Designing a minibinder against the Smr domain of MutS2

Our target is the Smr domain of the endonuclease MutS2 from Streptococcus gordonii.

Target sequence: LDLRGKRYEEAMKELDEFIDQALLNNMAQVDIIHGIGTGVIREGVNKYLRRNKHVKSFGYAPQNAGGSGATIVIFK

Starting minibinder, 71 residues: QRPEDVEPEINYKEFVADAKESMEENPEMYEDFTVEMVAGSFLYNFLYNKGVYIYDEEEFNSFLEKVRANQ

A model of the two together, with the target as the first chain:
């Protein structure tokens, strides 16, 4: 999921819809591309993932796969 | 695209006003952010959509100083 260029409110709506679809498809892992900006979308994504009970863990991508501009999500 | 090509089109006060309006409409969504952070995020998205890609936080900080000055 690529959230770059989106305003925060739209990005969070798209994130929620994307995660719902990923769970319905029984995906084990997804990637969220949010960019570095001022960190608003990144922190919003982080907050959403902390609150989602279906998320096992999440963290920034390796430096060669996007670094702190992308978050990797692992589902339970 | 180069930053100097789009910089004259940037209305920093408009980004600040947009940020304040959004934060008033959705205070729970923005509870952890300052007006500067939100306005800066809108500015980053504007530049991204114009094809201006800033990869260096230090370079983007120069734009954030102008956001701060227009609060």
């Amino acid at each position: 999921l690529d959230l770059r260029g989106k305003r925060y409110e739209e990005a969070m709506k798209e994130l929620d819809e994307f995660i719902d679809q990923a769970l319905l498809n029984n995906m084990a892992q997804v990637d969220i591309i949010h960019g570095i900006g001022t960190g608003v979308i990144r922190e919003g994504v982080n907050k959403y993932l902390r609150r989602n009970k279906h998320v096992k863990s999440f963290g920034y991508a390796p430096q060669n796969a996007g670094g702190s501009g992308a978050t990797i999500v692992i589902f339970k | 695209q180069r930053p100097e090509d789009v910089e004259p089109e940037i209305n920093y006060k408009e980004f600040v006003a947009d940020a304040k309006e959004s934060m008033e409409e959705n205070p729970e969504m923005y509870e952890d952010f300052t007006v500067e952070m939100v306005a800066g995020s809108f500015l980053y998205n504007f530049l991204y959509n114009k094809g201006v890609y800033i990869y260096d936080e230090e370079e983007f900080n120069s734009f954030l100083e102008k956001v701060r000055a227009n609060q």

The site on the target includes two loops, one carrying Arg4, Gly5 and Arg7, the other running from Gly35 to Thr38. Helices contribute Tyr8, Glu9, Met12 and several residues from Val40 to Lys47. All structures and outcomes here are computed predictions, and real binding may differ. Each step makes a substitution in the best binder so far, the current lead.

1. We begin with histidine in place of Tyr44, a residue of the binder's third helix that rests against target Gly37. Judge this variant: does binding drop? No, it is predicted to hold steady. Histidine keeps the Gly37 contact, which suggests that another flat ring can serve here. The starting design remains the current lead.

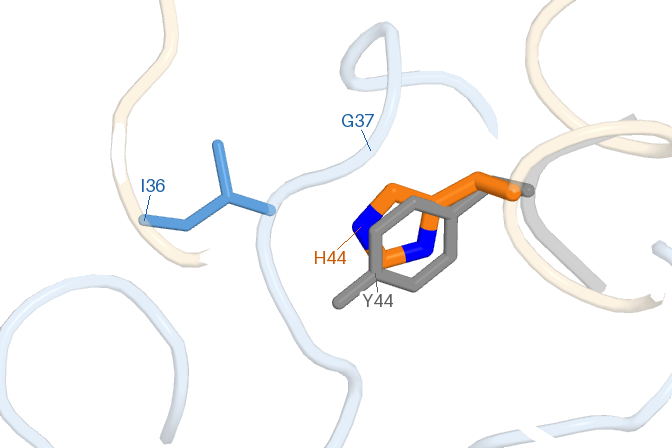
Histidine (orange) in place of binder Tyr44 (gray), with target Ile36 and Gly37 in blue. Only one of the repeated predictions is pictured each time, with dashes for its possible hydrogen bonds; the discussion ignores those that don't recur across predictions.

2. On the same helix, Phe42 lies against target Arg7. With asparagine in place of Phe42, is the binder a weaker or stronger partner? Far stronger, the prediction says, and this becomes the current lead. Asparagine only grazes Arg7, but binder Ser22 now hydrogen bonds to that arginine and binder Tyr44 reaches target Ile36, although some contacts with target Tyr8 and Thr38 go. A smaller, polar neighbor probably suits the charged arginine better.

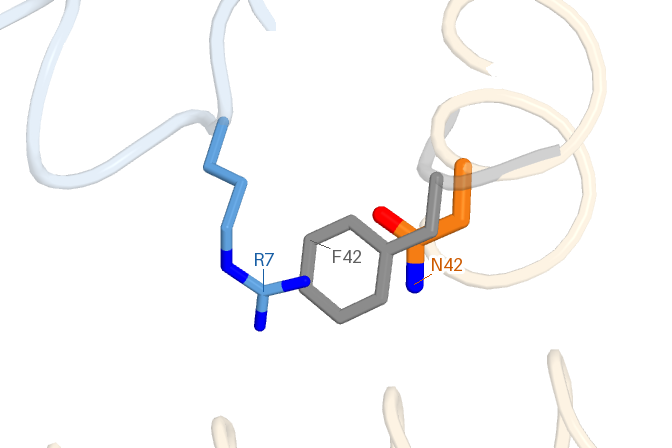
Asparagine in place of binder Phe42, with target Arg7.

3. Asp18, in the binder's second helix, forms a salt bridge with target Arg7. Does lysine in place of Asp18 cost us anything? Yes, predicted binding falls, so aspartate stays. Lysine finds no lasting contact, and the bond from binder Ser22 to Arg7 also disappears. Trading an attractive charge for a repulsive one is the likely cause.

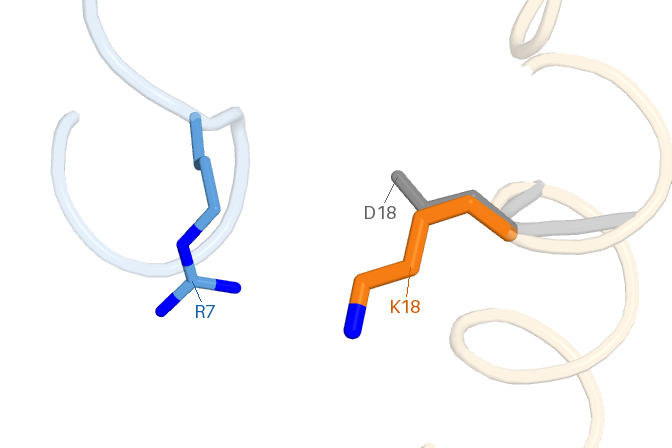
Lysine in place of binder Asp18, with target Arg7.

4. Now judge asparagine in place of Ser22, the second-helix residue that hydrogen bonds to target Arg7. Does binding drop? Yes, in the model it does, and we keep serine. Asparagine merely brushes target Arg7 and Glu9, and hydrogen bonds gained elsewhere, to target Tyr8 and Arg4, do not compensate. The amide may fit poorly here, though the contacts do not settle the cause.

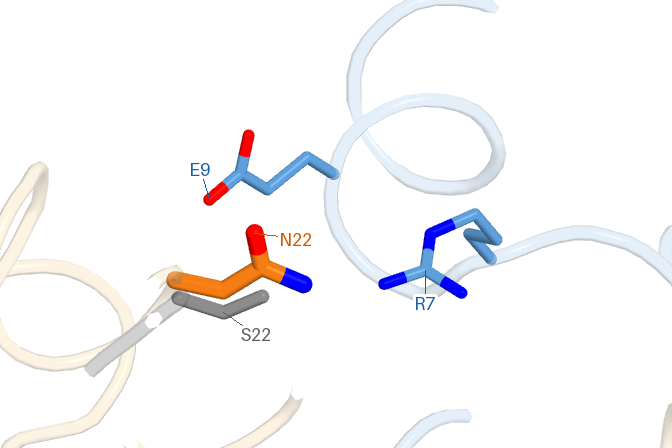
Asparagine in place of binder Ser22, with target Arg7 and Glu9.

5. Ile54 sits in a binder loop, scarcely reaching target Ile36. Does valine in place of Ile54 make a weaker or stronger partner? Neither, by the computation, and the current lead stands. Valine is just as peripheral, which may explain the tolerance, even though binder Ser41 and Glu57 lose contacts with target Thr38 and Ile36, respectively.

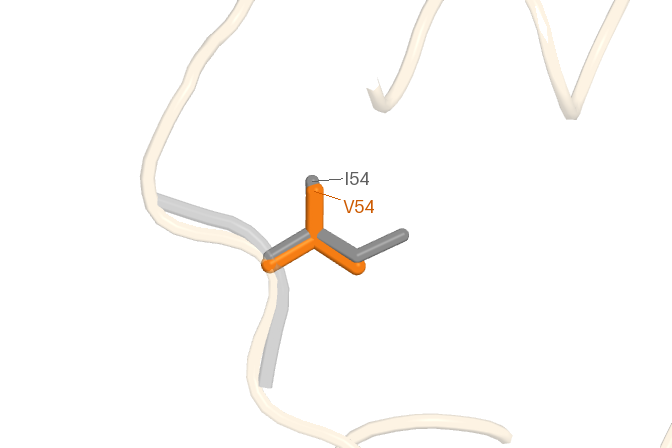
Valine in place of binder Ile54, with no target residue near enough to be drawn.

6. Back on the third helix, Asn45 sits against target Gly5 and hydrogen bonds to the backbone of target Lys6. Does glycine in place of Asn45 cost us binding? No, a gain is predicted, and we carry it forward. Glycine hardly meets Gly5, but binder Met37, Tyr44 and Tyr48 gain contacts with target Val40, Gly35 and Asp2, respectively, while binder Glu31 loses its salt bridge to target Lys47. Removing asparagine perhaps lets the helix settle more comfortably.

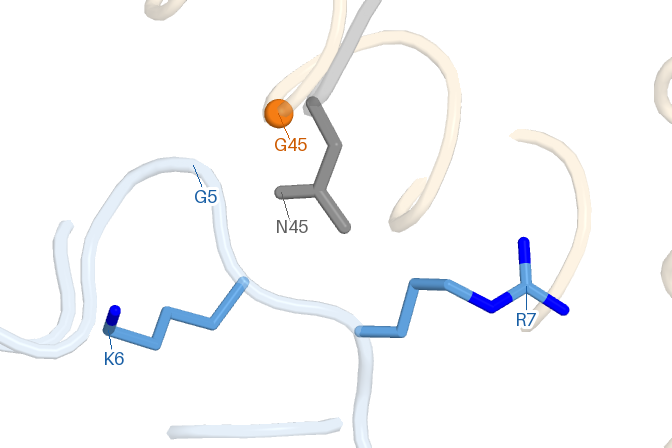
Glycine in place of binder Asn45, with target Gly5, Lys6 and Arg7.

7. Consider glutamine in place of Gly45, which has only that faint contact with target Gly5. Does binding drop? No, it is expected to stay level, so glycine remains. Glutamine lies against target Gly5 and Lys6 and bonds to the Gly5 backbone. The binder's Glu31 salt bridge returns, while the new contacts with target Gly35 and Asp2 go. Since a longer side chain does as well as none, asparagine's drawback was probably its geometry more than its size.

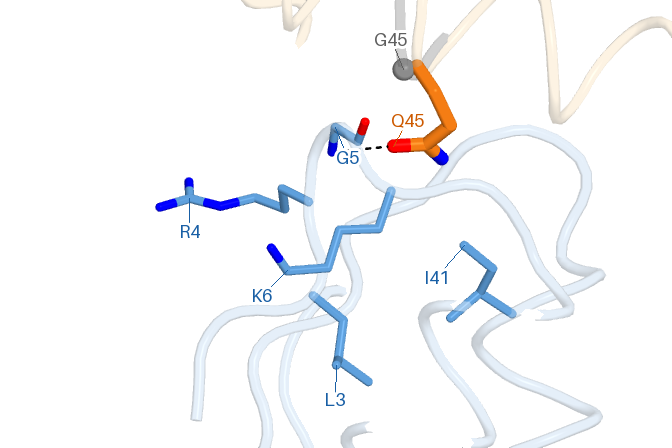
Glutamine in place of binder Gly45, with target Leu3, Arg4, Gly5, Lys6 and Ile41.

8. Tyr55, in a binder loop, lightly touches target Arg4 and Ile36. Is the variant with histidine in place of Tyr55 weaker or stronger? Weaker, it appears from the model, and tyrosine stays. Histidine still skims Ile36 but no longer reaches Arg4. So small a change in contacts does not explain the loss.

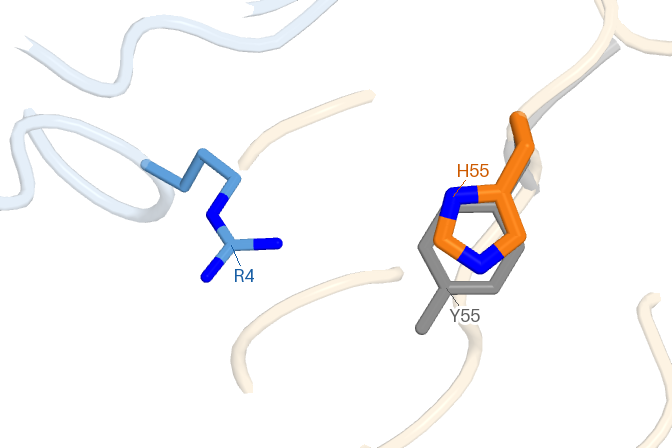
Histidine in place of binder Tyr55, with target Arg4.

9. In the current lead, Tyr44 spreads across target Gly35, Ile36 and Gly37. Is there a cost to glutamate in place of Tyr44? Yes, computed binding declines, and we set it aside. Glutamate hydrogen bonds to the backbone of Ile36 and Gly37 but lies against Gly37 alone, and binder Ser41 loses its bond to target Thr38. The new bonds seem a poor exchange for a ring covering this loop.

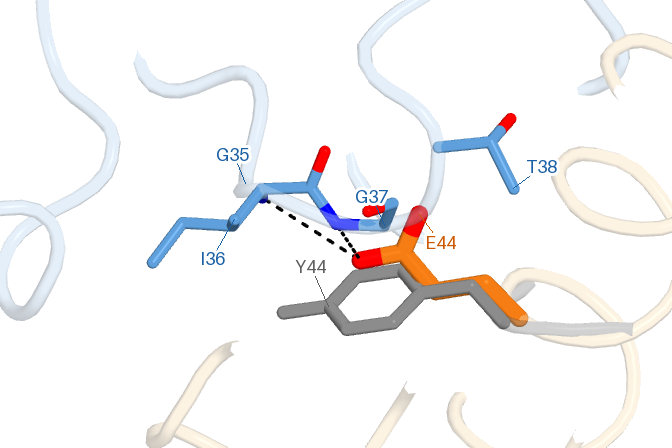
Glutamate in place of binder Tyr44, with target Gly35 through Thr38.

10. Met37, on the binder's third helix, makes a backbone hydrogen bond to target Thr38 and leans on target Val40. Judge tryptophan in place of Met37: does binding drop? Yes, the predicted drop is large, and methionine stays. The model cannot place this binder reliably, so we have no new contacts to read. The bulky, rigid ring may not fit where flexible methionine does.

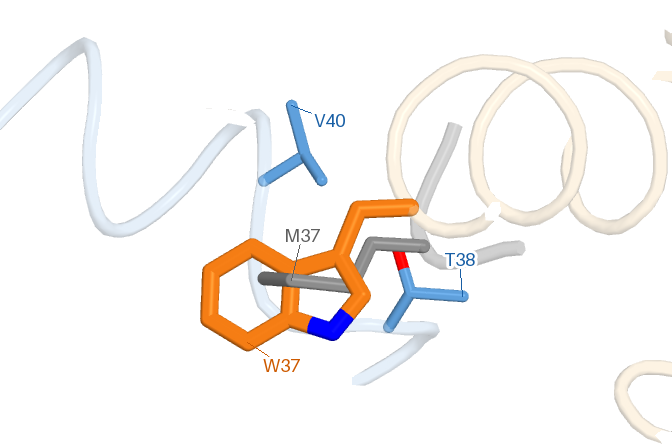
Tryptophan in place of binder Met37, with target Thr38 and Val40.

11. Next comes valine in place of Tyr44, whose ring covers target Gly35 through Gly37. Is this a weaker or stronger partner? Much weaker, according to the prediction, so we keep tyrosine. Valine scarcely reaches Ile36 and Gly37, and binder Tyr48 loses its bond to target Asp2. With histidine tolerated earlier and glutamate disfavored, we can infer that this glycine-rich loop prefers a flat ring against its backbone.

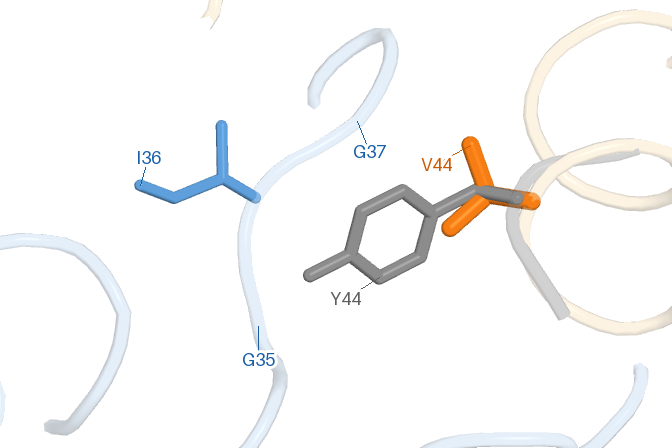
Valine in place of binder Tyr44, with target Gly35, Ile36 and Gly37.

12. Binder Ser22 still hydrogen bonds to target Arg7. Does histidine in place of Ser22 cost us anything? No cost is predicted, nor any gain, and serine stays. Like asparagine, histidine only grazes target Arg7 and Glu9, so the serine bond looks dispensable. Binder Glu31 regains its salt bridge with target Lys47, which might offset the loss.

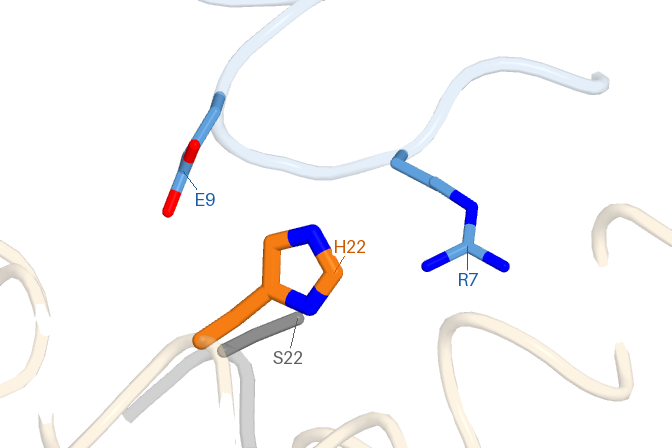
Histidine in place of binder Ser22, with target Arg7 and Glu9.

13. Asn49, on the binder's third helix, rests on target Gly5 and hydrogen bonds to its backbone. Weigh glutamate in place of Asn49: does binding drop? Yes, modelled binding falls sharply, and asparagine stays. Glutamate still touches Gly5 but loses the bond, and the binder also gives up Ser41's bond to target Thr38 and Tyr44's contact with target Gly35. The likely reason is that an amide can donate a hydrogen bond to a backbone carbonyl, whereas a carboxylate cannot.

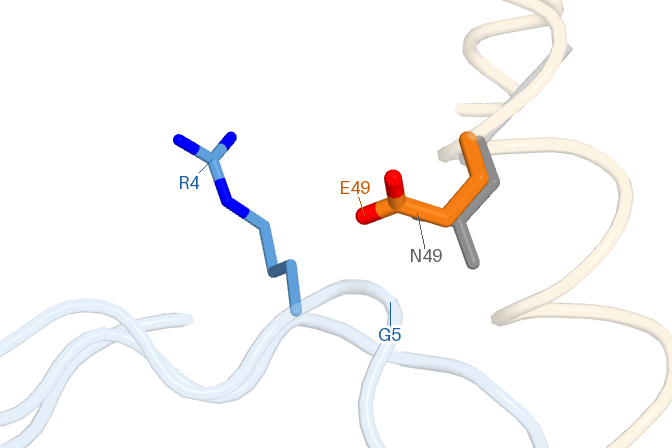
Glutamate in place of binder Asn49, with target Arg4 and Gly5.

14. Binder Asn42 makes only glancing contact with target Arg7. Does aspartate in place of Asn42 give a weaker or stronger partner? Stronger, the model indicates, and it becomes the current lead. Aspartate settles against Arg7 in a salt bridge, while binder Asp18 exchanges its own bridge to that arginine for a backbone hydrogen bond. Since side-chain size hardly changes, the negative charge probably accounts for the gain.

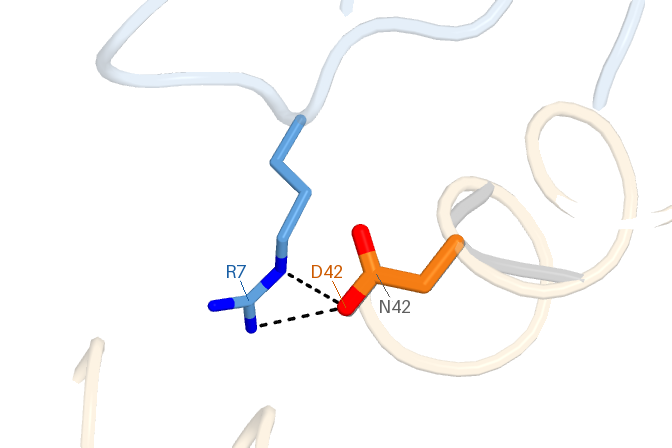
Aspartate in place of binder Asn42, with target Arg7.

15. Asp32, in a binder loop, forms a salt bridge with target Lys47. Does tyrosine in place of Asp32 cost us binding? Yes, a great deal in the prediction, so aspartate stays. Tyrosine has no stable partner, and despite some new contacts elsewhere, binder Asp18 and Ser22 lose their bonds to target Arg7. The charge pair may help position the wider interface.

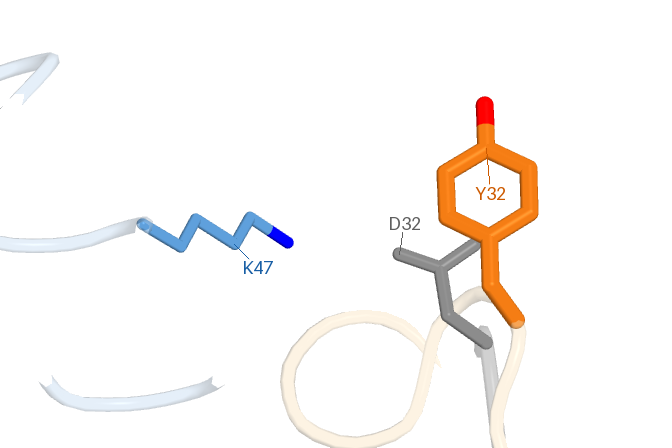
Tyrosine in place of binder Asp32, with target Lys47.

16. Ser41, on the binder's third helix, makes a backbone hydrogen bond to target Thr38 and touches target Val40. Judge threonine in place of Ser41: does binding drop? Yes, it is predicted to drop steeply, and we keep serine. Threonine bonds to Thr38 and contacts target Val40 and Ile41, but binder Asp18 and Asn26 lose their bonds to target Arg7 and Glu9, respectively. The extra methyl group may shift the binder across the site.

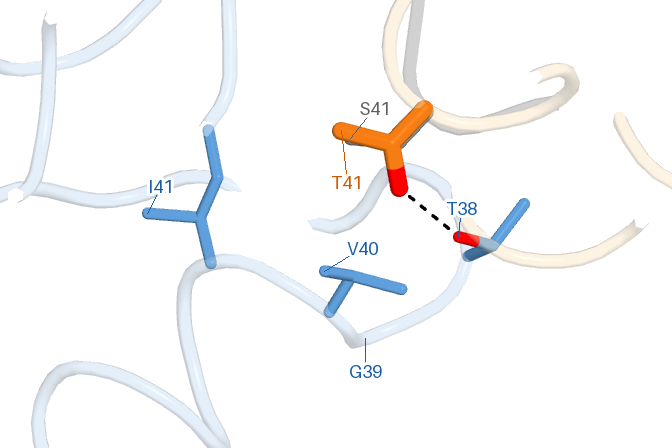
Threonine in place of binder Ser41, with target Thr38 through Ile41.

The best design overall comes from step 14. It carries aspartate in place of Phe42 and glycine in place of Asn45, and it is predicted to bind far better than the start, with a confidently modelled interface.

Final sequence: QRPEDVEPEINYKEFVADAKESMEENPEMYEDFTVEMVAGSDLYGFLYNKGVYIYDEEEFNSFLEKVRANQ

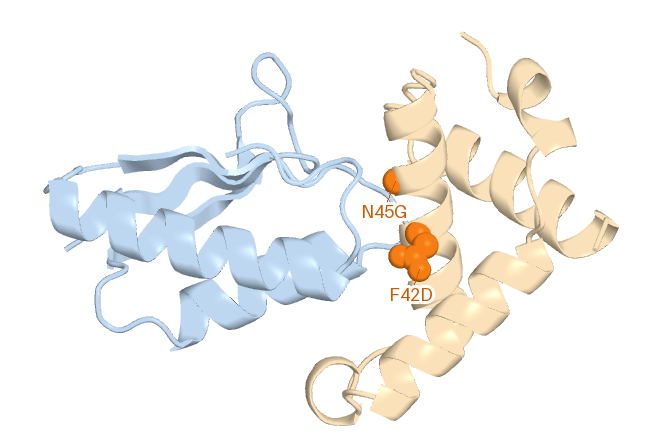
The final complex, with the target pale blue, the binder pale orange and side chains that differ from the start as orange spheres.

What, then, does this target want? The predictions favor acidic binder residues facing its positive charges: Asp42 and Asp18 near target Arg7, and Asp32 opposite target Lys47. Around the target's Gly35 to Val40 stretch, they favor a flat ring at binder position 44, a small serine at 41 and a flexible methionine at 37. Beside target Gly5, they prefer a hydrogen bond donor at binder position 49 and glycine or glutamine at 45. Binder Met29, Tyr30 and Phe33 cover target Tyr8 in the model, though no step tests them.

The predictions argue most strongly against added bulk at binder positions 37 and 41, valine at 44, glutamate at 49, tyrosine at 32 and phenylalanine at 42. They also discourage lysine at 18, asparagine at 22, glutamate at 44 and histidine at 55.